# Mutations in a minibinder against FtsA

The target was the cell division protein FtsA from Methanocella.

Target sequence: MFTDGSGGMELAGAGFVDTGYVKKRSNEAVPIGLKIGSTRTVLVMPNYEGSLDIVRTLTCVARYRDLFTGKLATKFGDEAAEEYADSVYFMFRAGLPQDDDSVKLAAQFIEYLVYRYNIPENSYVTLAHPAVENERGRKNLKEIISGMSIGRTGRQAWSEAFCGAIPAFEGLEAIKKTFMSVNMGSTTLEISAFRNGEPVHTVTLGTISGNLVDRKIRLGVQNETQGIVNIDLNTARKYKEEFANFIDYKPVYDSVHIHDRGQYGFKIEKSIMKPVEEYVNNVIEAIMENFFPQLAQDHYQTYKRVLTEPIILTGGMACIPGLRERIQQMLCDELEQKVTVISSERPDLAPAIGAFRISEYTLNYKE

Starting binder: MRKLTEEELRRYRELLEEGVPGKRRMARELANDFSSAEFVREVIRRVGGEPREADIVYALLRRFVRKQQ

In silico complex, binder last:
């Protein structure tokens, strides 16, 4: 059973660590931050050097027939994607498992991480969760979390959008603020306003996502090469992550092996940045046409207040050089006022790092 | 600034009562007429709209005008 300080549904929103799950001996437990994303999972824990160990891997599984035993076997994470790219399955959609098989695979994935990275069972875990709109997704996520071997000292859940703001504010000061965040994920865009750690309003859009950008990059490369080069979606994602740049984009030169042609060289001039620029335009449209009108209508003082605080960007798309600055300038223009947009150094890791800080605080505060 | 008829003012008042959807429609219509920000604020004032309503309509109008260019 989880408590959640971000408000809303039990997993998606409201709750606090005042339920009595945390024991007095919490100072012996390892604090852990965990974000299980649709594409990547991030887990954060302390190391011996007083710094952070960060586990980051793809949230995926591959099932294959073992050549020596002849039986079906399972491989997880980056190894699965590298060795079985054509058969890899991502068991989370919009940050949640969608059916009973996905719940079982997700549980096995978590235990793979525990084994692979020697994650301590005597731990306190904060899960950075997405906005949850359906009861089945909530139930499935709770089932996975209740069954995992870690978090024996305690478990809680907080909004990943809120968790992602903590590193940007350089600590738990975010609990005291009224602010908004824009969480730019692989499957959804999540825009939230928070007041004292509680969500006031959230908009979630499945039509604006990093995965859609990847699909458009793939199509663009095919079109720029007259149909000759057909990259897979993992390659499109890597092109985006490595080469998208609002400050100084340079055309990308690469080559592929093509049957009957050998190594075929090609150039990517527009196929990466065109979808990325469209994505930013769509984010601004969502903020200005979907989020702010309703926030101003129902929560006018919060609307005015969030504009006086930095607007927080989280999620993998925020890693693109110059994207933050472009969004800031566009919002300043749209609102005809100064707007500050910030992100942490690693906005893709920020939700898990923020969740870790909440676990750390919870263990220390309870004595 | 053009004059608004009583029928137009009644229609805009009705749109404001529809909440955000009505404000969005009003903003889009005024954007199609290339209405100034000052004109929009005056219309809202004349139909008895609240400051939040003017902020909403104005922001949406600027957005829609920007998209037309």

All structures and binding changes described here were predicted by computation, and none was observed experimentally.

## 1. Aspartate 55 to proline

With aspartate 55 mutated to proline, predicted affinity was severely compromised. Asp55, in the binder's helix 4, had only grazed target Tyr300, yet the mutant could not be placed reliably. Proline lacks a backbone amide hydrogen and probably distorted this interface helix.

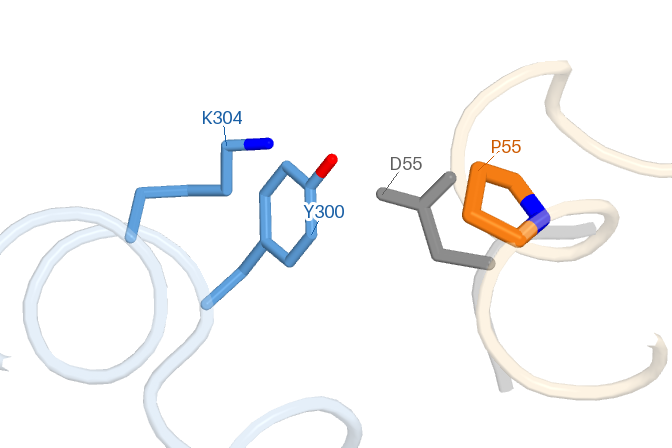
Aspartate 55 to proline, overlaid on the earlier pose near target Tyr300 and Lys304, with the old side chain gray, the new one orange and target residues blue. In every panel, a dashed line is a polar contact in that particular model; a bond that most other predictions lack is treated as absent in the text.

## 2. Alanine 59 to leucine

When alanine 59 became leucine, predicted recognition improved greatly. In helix 4, alanine had made no lasting contact, whereas leucine reached target Tyr303, probably filling a nonpolar gap. Binder Arg63 also shifted its packing from target Glu285 to Met288 and Glu334. This candidate became the working design.

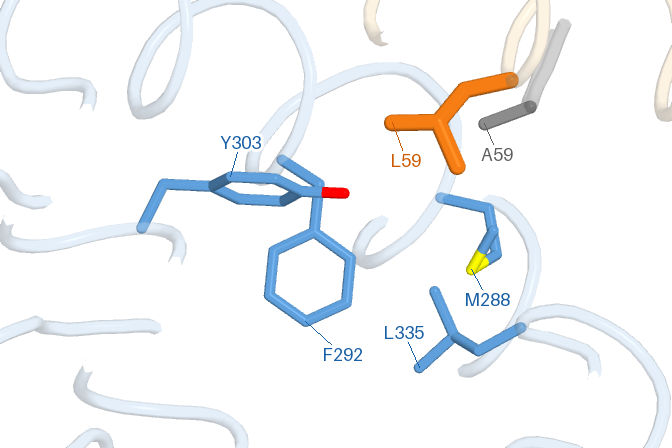
Alanine 59 to leucine, with target Met288, Phe292, Tyr303 and Leu335.

## 3. Arginine 62 to glutamate

Against the working design, arginine 62 to glutamate was predicted to give a far poorer binder. This helix 4 arginine had formed a salt bridge with target Glu336 and a hydrogen bond to the Asp333 backbone. Glutamate lost both and brought a negative charge near Glu336, probably causing repulsion.

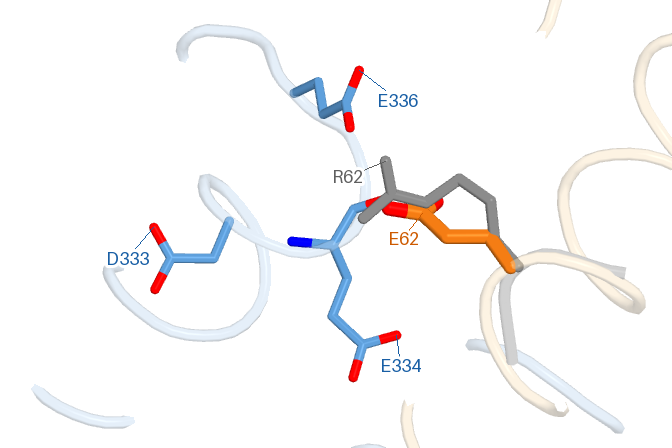
Arginine 62 to glutamate, with target Asp333, Glu334 and Glu336.

## 4. Aspartate 55 to glutamine, isoleucine 56 to leucine

For aspartate 55 to glutamine with isoleucine 56 to leucine, modelled binding deteriorated sharply. In the working design, Asp55 hydrogen-bonded to target Tyr300, and its neighbor Ile56 lay against target Pro293, Ala296 and Gln297. The candidate had no dependable pose, and the loss could not be apportioned between the mutations.

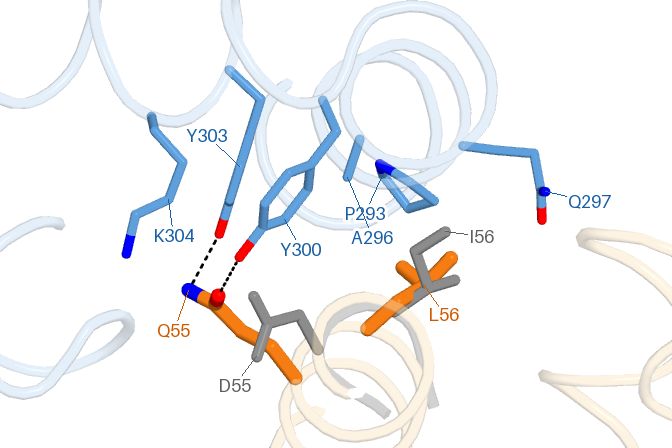
Aspartate 55 to glutamine and isoleucine 56 to leucine, with target Pro293, Ala296, Gln297 and Tyr300.

## 5. Arginine 63 to glutamate, arginine 66 to methionine

Carrying arginine 63 to glutamate and arginine 66 to methionine, the binder was expected to be much weaker. Both helix 4 arginines had formed salt bridges with target Glu334, and Arg63 also with Glu289. No trustworthy complex emerged, plausibly because the pair removed positive charge and added negative charge opposite an acidic surface.

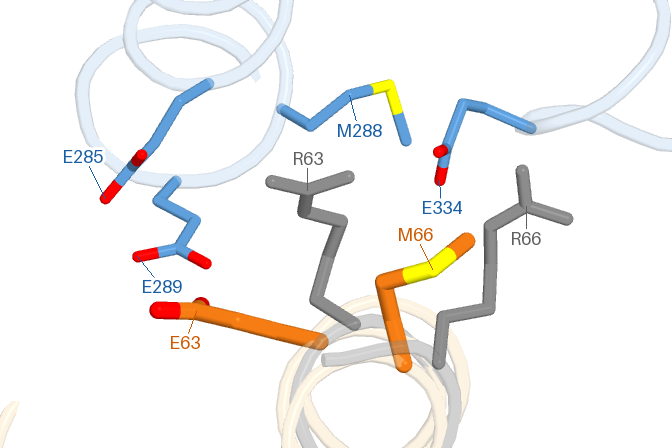
Arginine 63 to glutamate and arginine 66 to methionine, overlaid on the earlier pose near target Glu285, Met288, Glu289 and Glu334.

## 6. Isoleucine 56 to phenylalanine

The isoleucine 56 to phenylalanine candidate was predicted to be a roughly equivalent binder. The ring retained target Pro293 and Gln297 but left Ala296. As the binder shifted, its Val20 lost contact, while its Ala37 and Asp55 reached target Glu336 and Tyr303, respectively. These changes may have balanced out, and the mutation was not kept.

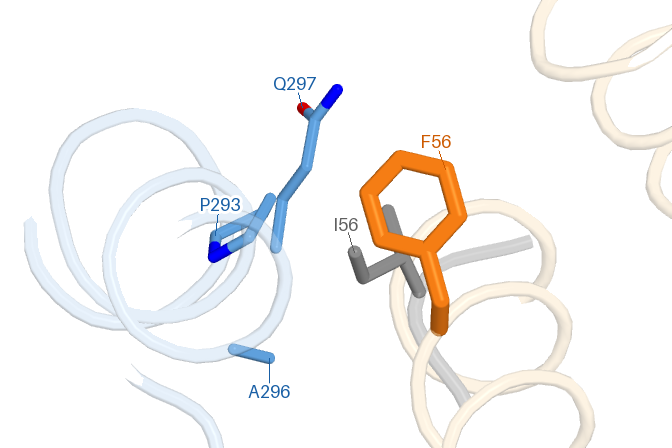
Isoleucine 56 to phenylalanine, with target Pro293, Ala296 and Gln297.

## 7. Arginine 63 to tyrosine

Arginine 63 to tyrosine heavily compromised predicted affinity. Arginine had rested against target Met288 and paired with Glu289 and Glu334, whereas neutral tyrosine merely brushed Glu289. The binder moved, and its Arg24, Tyr58 and Arg62 lost hydrogen bonds. A long, positive side chain appeared to anchor this region.

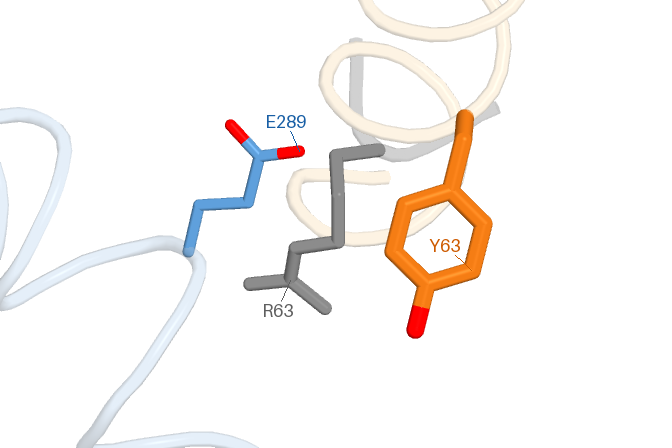
Arginine 63 to tyrosine near target Glu289, with the old binder overlaid on the new pose.

## 8. Arginine 62 to histidine

Once arginine 62 was changed to histidine, modelled recognition deteriorated. Histidine touched target Met288 and hydrogen-bonded to Glu334, but gave up the Glu336 salt bridge and the Asp333 backbone bond. Being shorter and mostly uncharged, it probably compensated only in part.

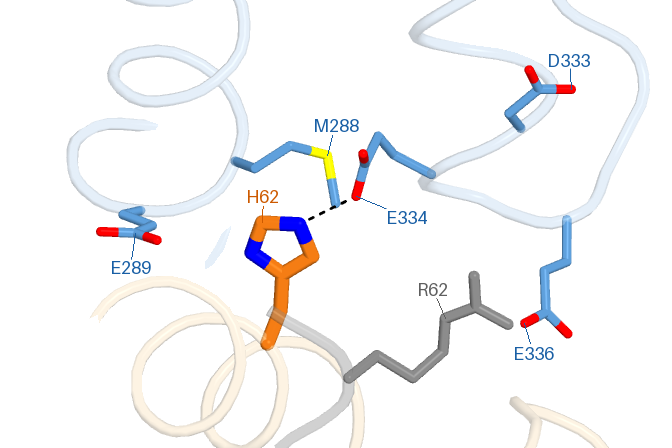
Arginine 62 to histidine, with target Met288, Asp333, Glu334 and Glu336.

## 9. Arginine 24 to lysine

Arginine 24 to lysine was predicted to leave the binder essentially unchanged. From helix 2, arginine had hydrogen-bonded to the backbone of target Glu289, while lysine found no steady partner. That bond seemed dispensable, although a new contact between binder Leu59 and target Phe292 may have offset its loss. Arginine was retained.

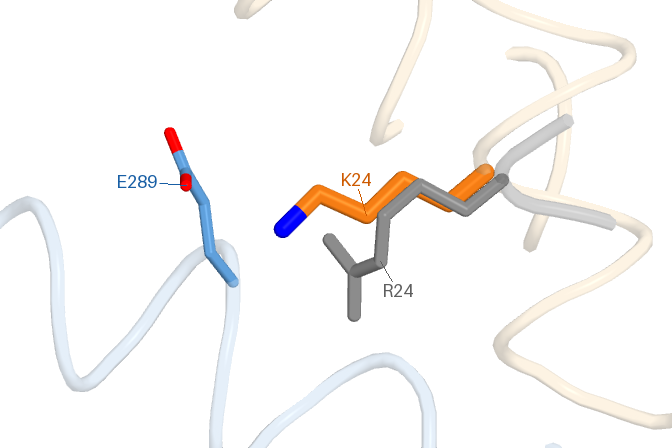
Arginine 24 to lysine, with target Glu289.

## 10. Valine 20 to leucine

For valine 20 to leucine, computed binding stayed about the same. At this helix 2 position, leucine preserved valine's contacts with target Pro293 and Gln294, but not Gln297. Binder Ile56 left target Pro293, and binder Arg24 and Arg52 lost hydrogen bonds, while Leu59 reached target Phe292. The extra bulk apparently offered no net benefit, and valine stayed.

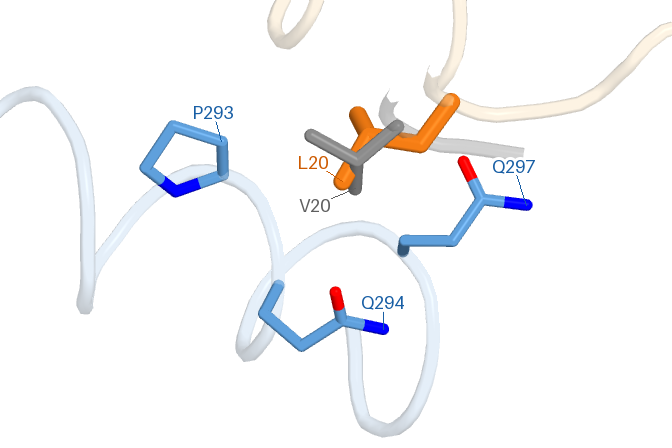
Valine 20 to leucine, with target Pro293, Gln294 and Gln297.

## 11. Lysine 23 to glutamine, glutamate 53 to alanine

Carrying lysine 23 to glutamine and glutamate 53 to alanine, the binder was predicted to be stronger. Gln23, in helix 2, maintained lysine's hydrogen bond to target Gln297, and neither residue at helix 4 position 53 made persistent contact. Binder Leu60 gained packing against target Glu289, and Arg66 a hydrogen bond to the target's Asp333 backbone. Neither mutation could be credited alone, and both entered the working design.

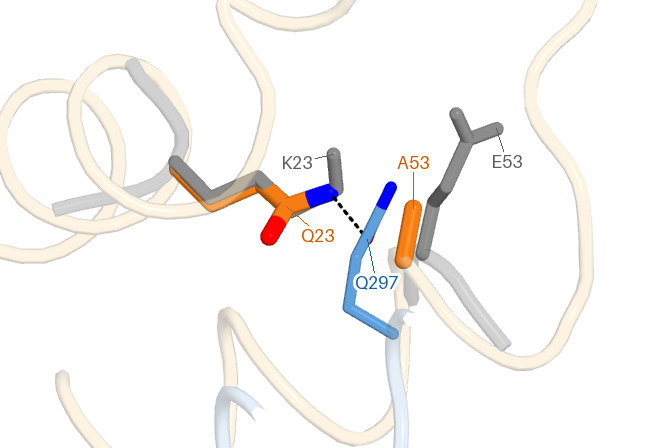
Lysine 23 to glutamine and glutamate 53 to alanine, with target Gln297.

## 12. Isoleucine 56 to leucine

The isoleucine 56 to leucine candidate was modelled as an impaired binder. Leucine kept target Ala296 and Gln297 but lost Pro293. The pose shifted, pulling binder Val20 off Pro293 too and breaking Gln23's hydrogen bond. Phenylalanine had also moved the binder but still covered Pro293, which may explain why it was better tolerated.

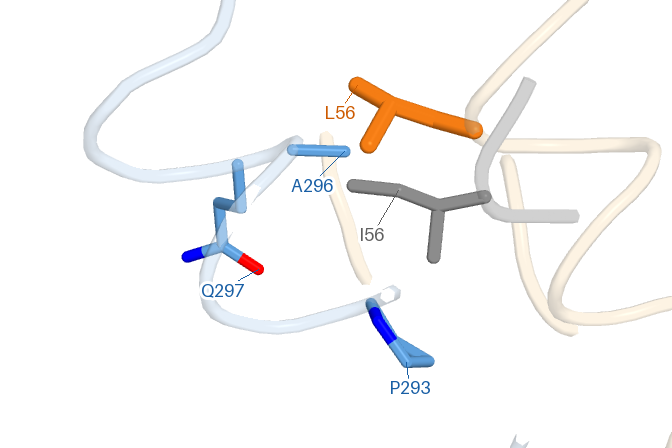
Isoleucine 56 to leucine, with target Pro293, Ala296 and Gln297.

## 13. Methionine 26 to phenylalanine, isoleucine 56 to leucine

Methionine 26 to phenylalanine with isoleucine 56 to leucine lowered predicted affinity steeply. Met26, in helix 2, had no stable target contact, and the candidate's placement was uncertain. Leu56 alone had cost less, so Phe26 probably added to the loss, perhaps by disturbing the binder's own packing.

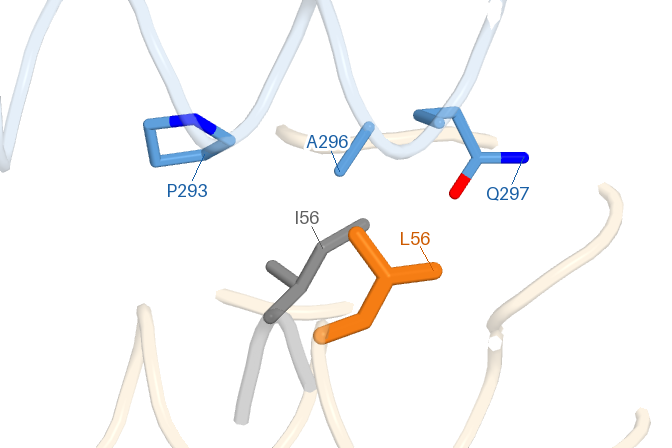
The isoleucine 56 to leucine mutation of this candidate, with target Pro293, Ala296 and Gln297.

## 14. Isoleucine 56 to valine, leucine 60 to isoleucine

When isoleucine 56 became valine and leucine 60 became isoleucine, predicted recognition deteriorated greatly. Val56 no longer reached target Pro293, and Ile60, a helical turn away, lost leucine's contacts with Glu289 and Pro293. The binder shifted, and its Val20 also left Pro293. Uncovering this proline was a plausible cause, though the mutations were not separated.

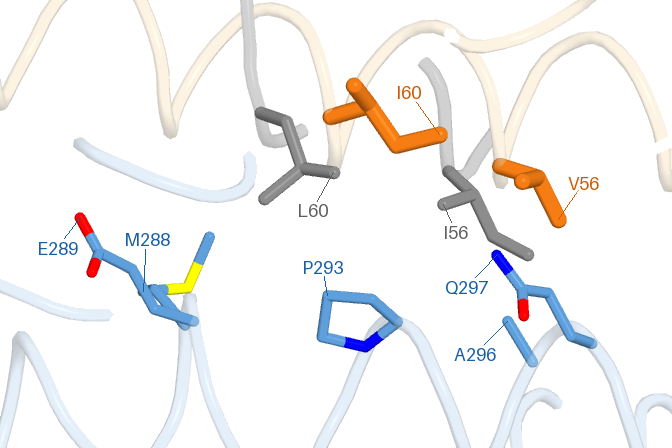
Isoleucine 56 to valine and leucine 60 to isoleucine, with target Glu289, Pro293, Ala296 and Gln297.

## 15. Alanine 53 to asparagine

Against the working design, alanine 53 to asparagine was predicted to give a better binder. Alanine had made no lasting contact, and asparagine only skimmed target Gln297, so the contacts did little to explain the gain. The mutation was carried forward.

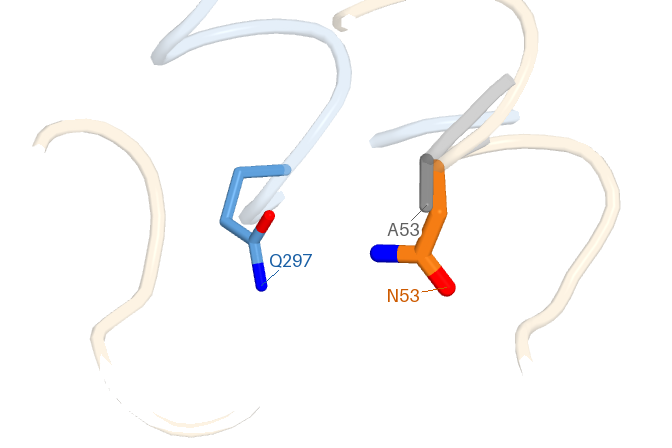
Alanine 53 to asparagine, with target Gln297.

## 16. Arginine 52 to histidine, aspartate 55 to methionine

For arginine 52 to histidine with aspartate 55 to methionine, computed binding fell drastically. Both original helix 4 residues had lain against target Tyr300, with Asp55 hydrogen-bonding to it and Arg52 to the Gln297 backbone. No reliable pose was found. Losing these polar contacts may have been responsible, but neither mutation was tested alone.

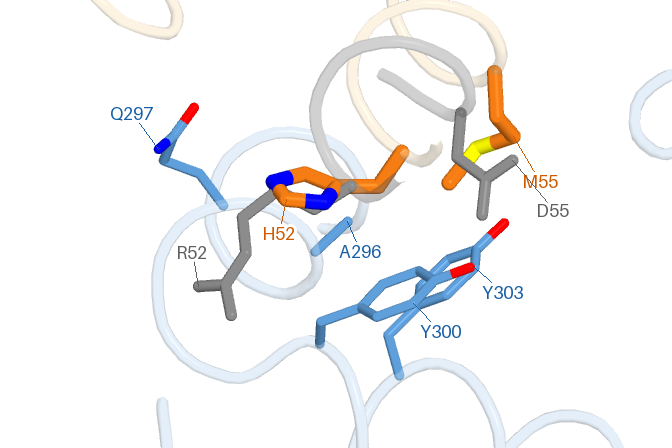
Arginine 52 to histidine and aspartate 55 to methionine, with target Ala296, Gln297, Tyr300 and Tyr303.

## The final design

Candidate 15 was the best overall, with a confidently modelled interface and far stronger predicted binding than the starting binder. It carried lysine 23 to glutamine, glutamate 53 to asparagine and alanine 59 to leucine.

Final binder: MRKLTEEELRRYRELLEEGVPGQRRMARELANDFSSAEFVREVIRRVGGEPRNADIVYLLLRRFVRKQQ

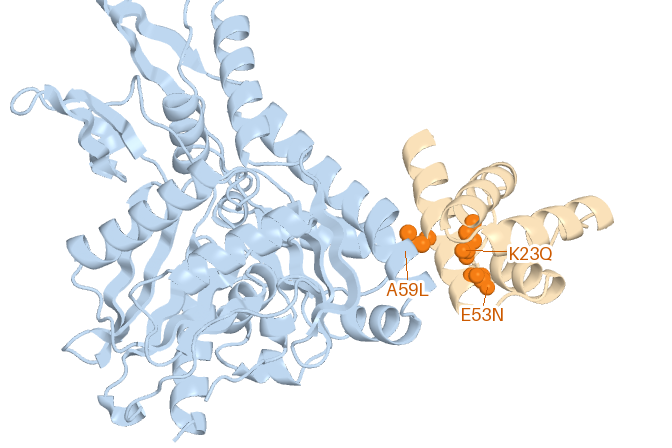
The final complex, with the target pale blue, the binder pale orange and side chains differing from the start as orange spheres.

## What the predictions favored

The predictions favored an intact binder helix 4 presenting nonpolar side chains beside positive ones. Leu59 against target Met288 and Tyr303 gave the largest gain. Binder Ile56 and Leu60, helped by Val20, covered target Pro293. Arginines at binder positions 62 and 63, accompanied by Arg66 and Lys67, complemented target Glu285, Glu289, Glu334 and Glu336. Polar residues suited the region around target Gln297 and Tyr300, where the binder offered Gln23, Arg52, Asn53 and Asp55.

Binder positions 20 and 24 tolerated the conservative mutations tried, and position 56 accepted phenylalanine without gain. The predictions argued against proline within helix 4, acidic or neutral replacements for Arg62 and Arg63, and mutations that withdrew both positions 20 and 56 from target Pro293. Every candidate that replaced Asp55 also fared poorly, although only proline was tried alone.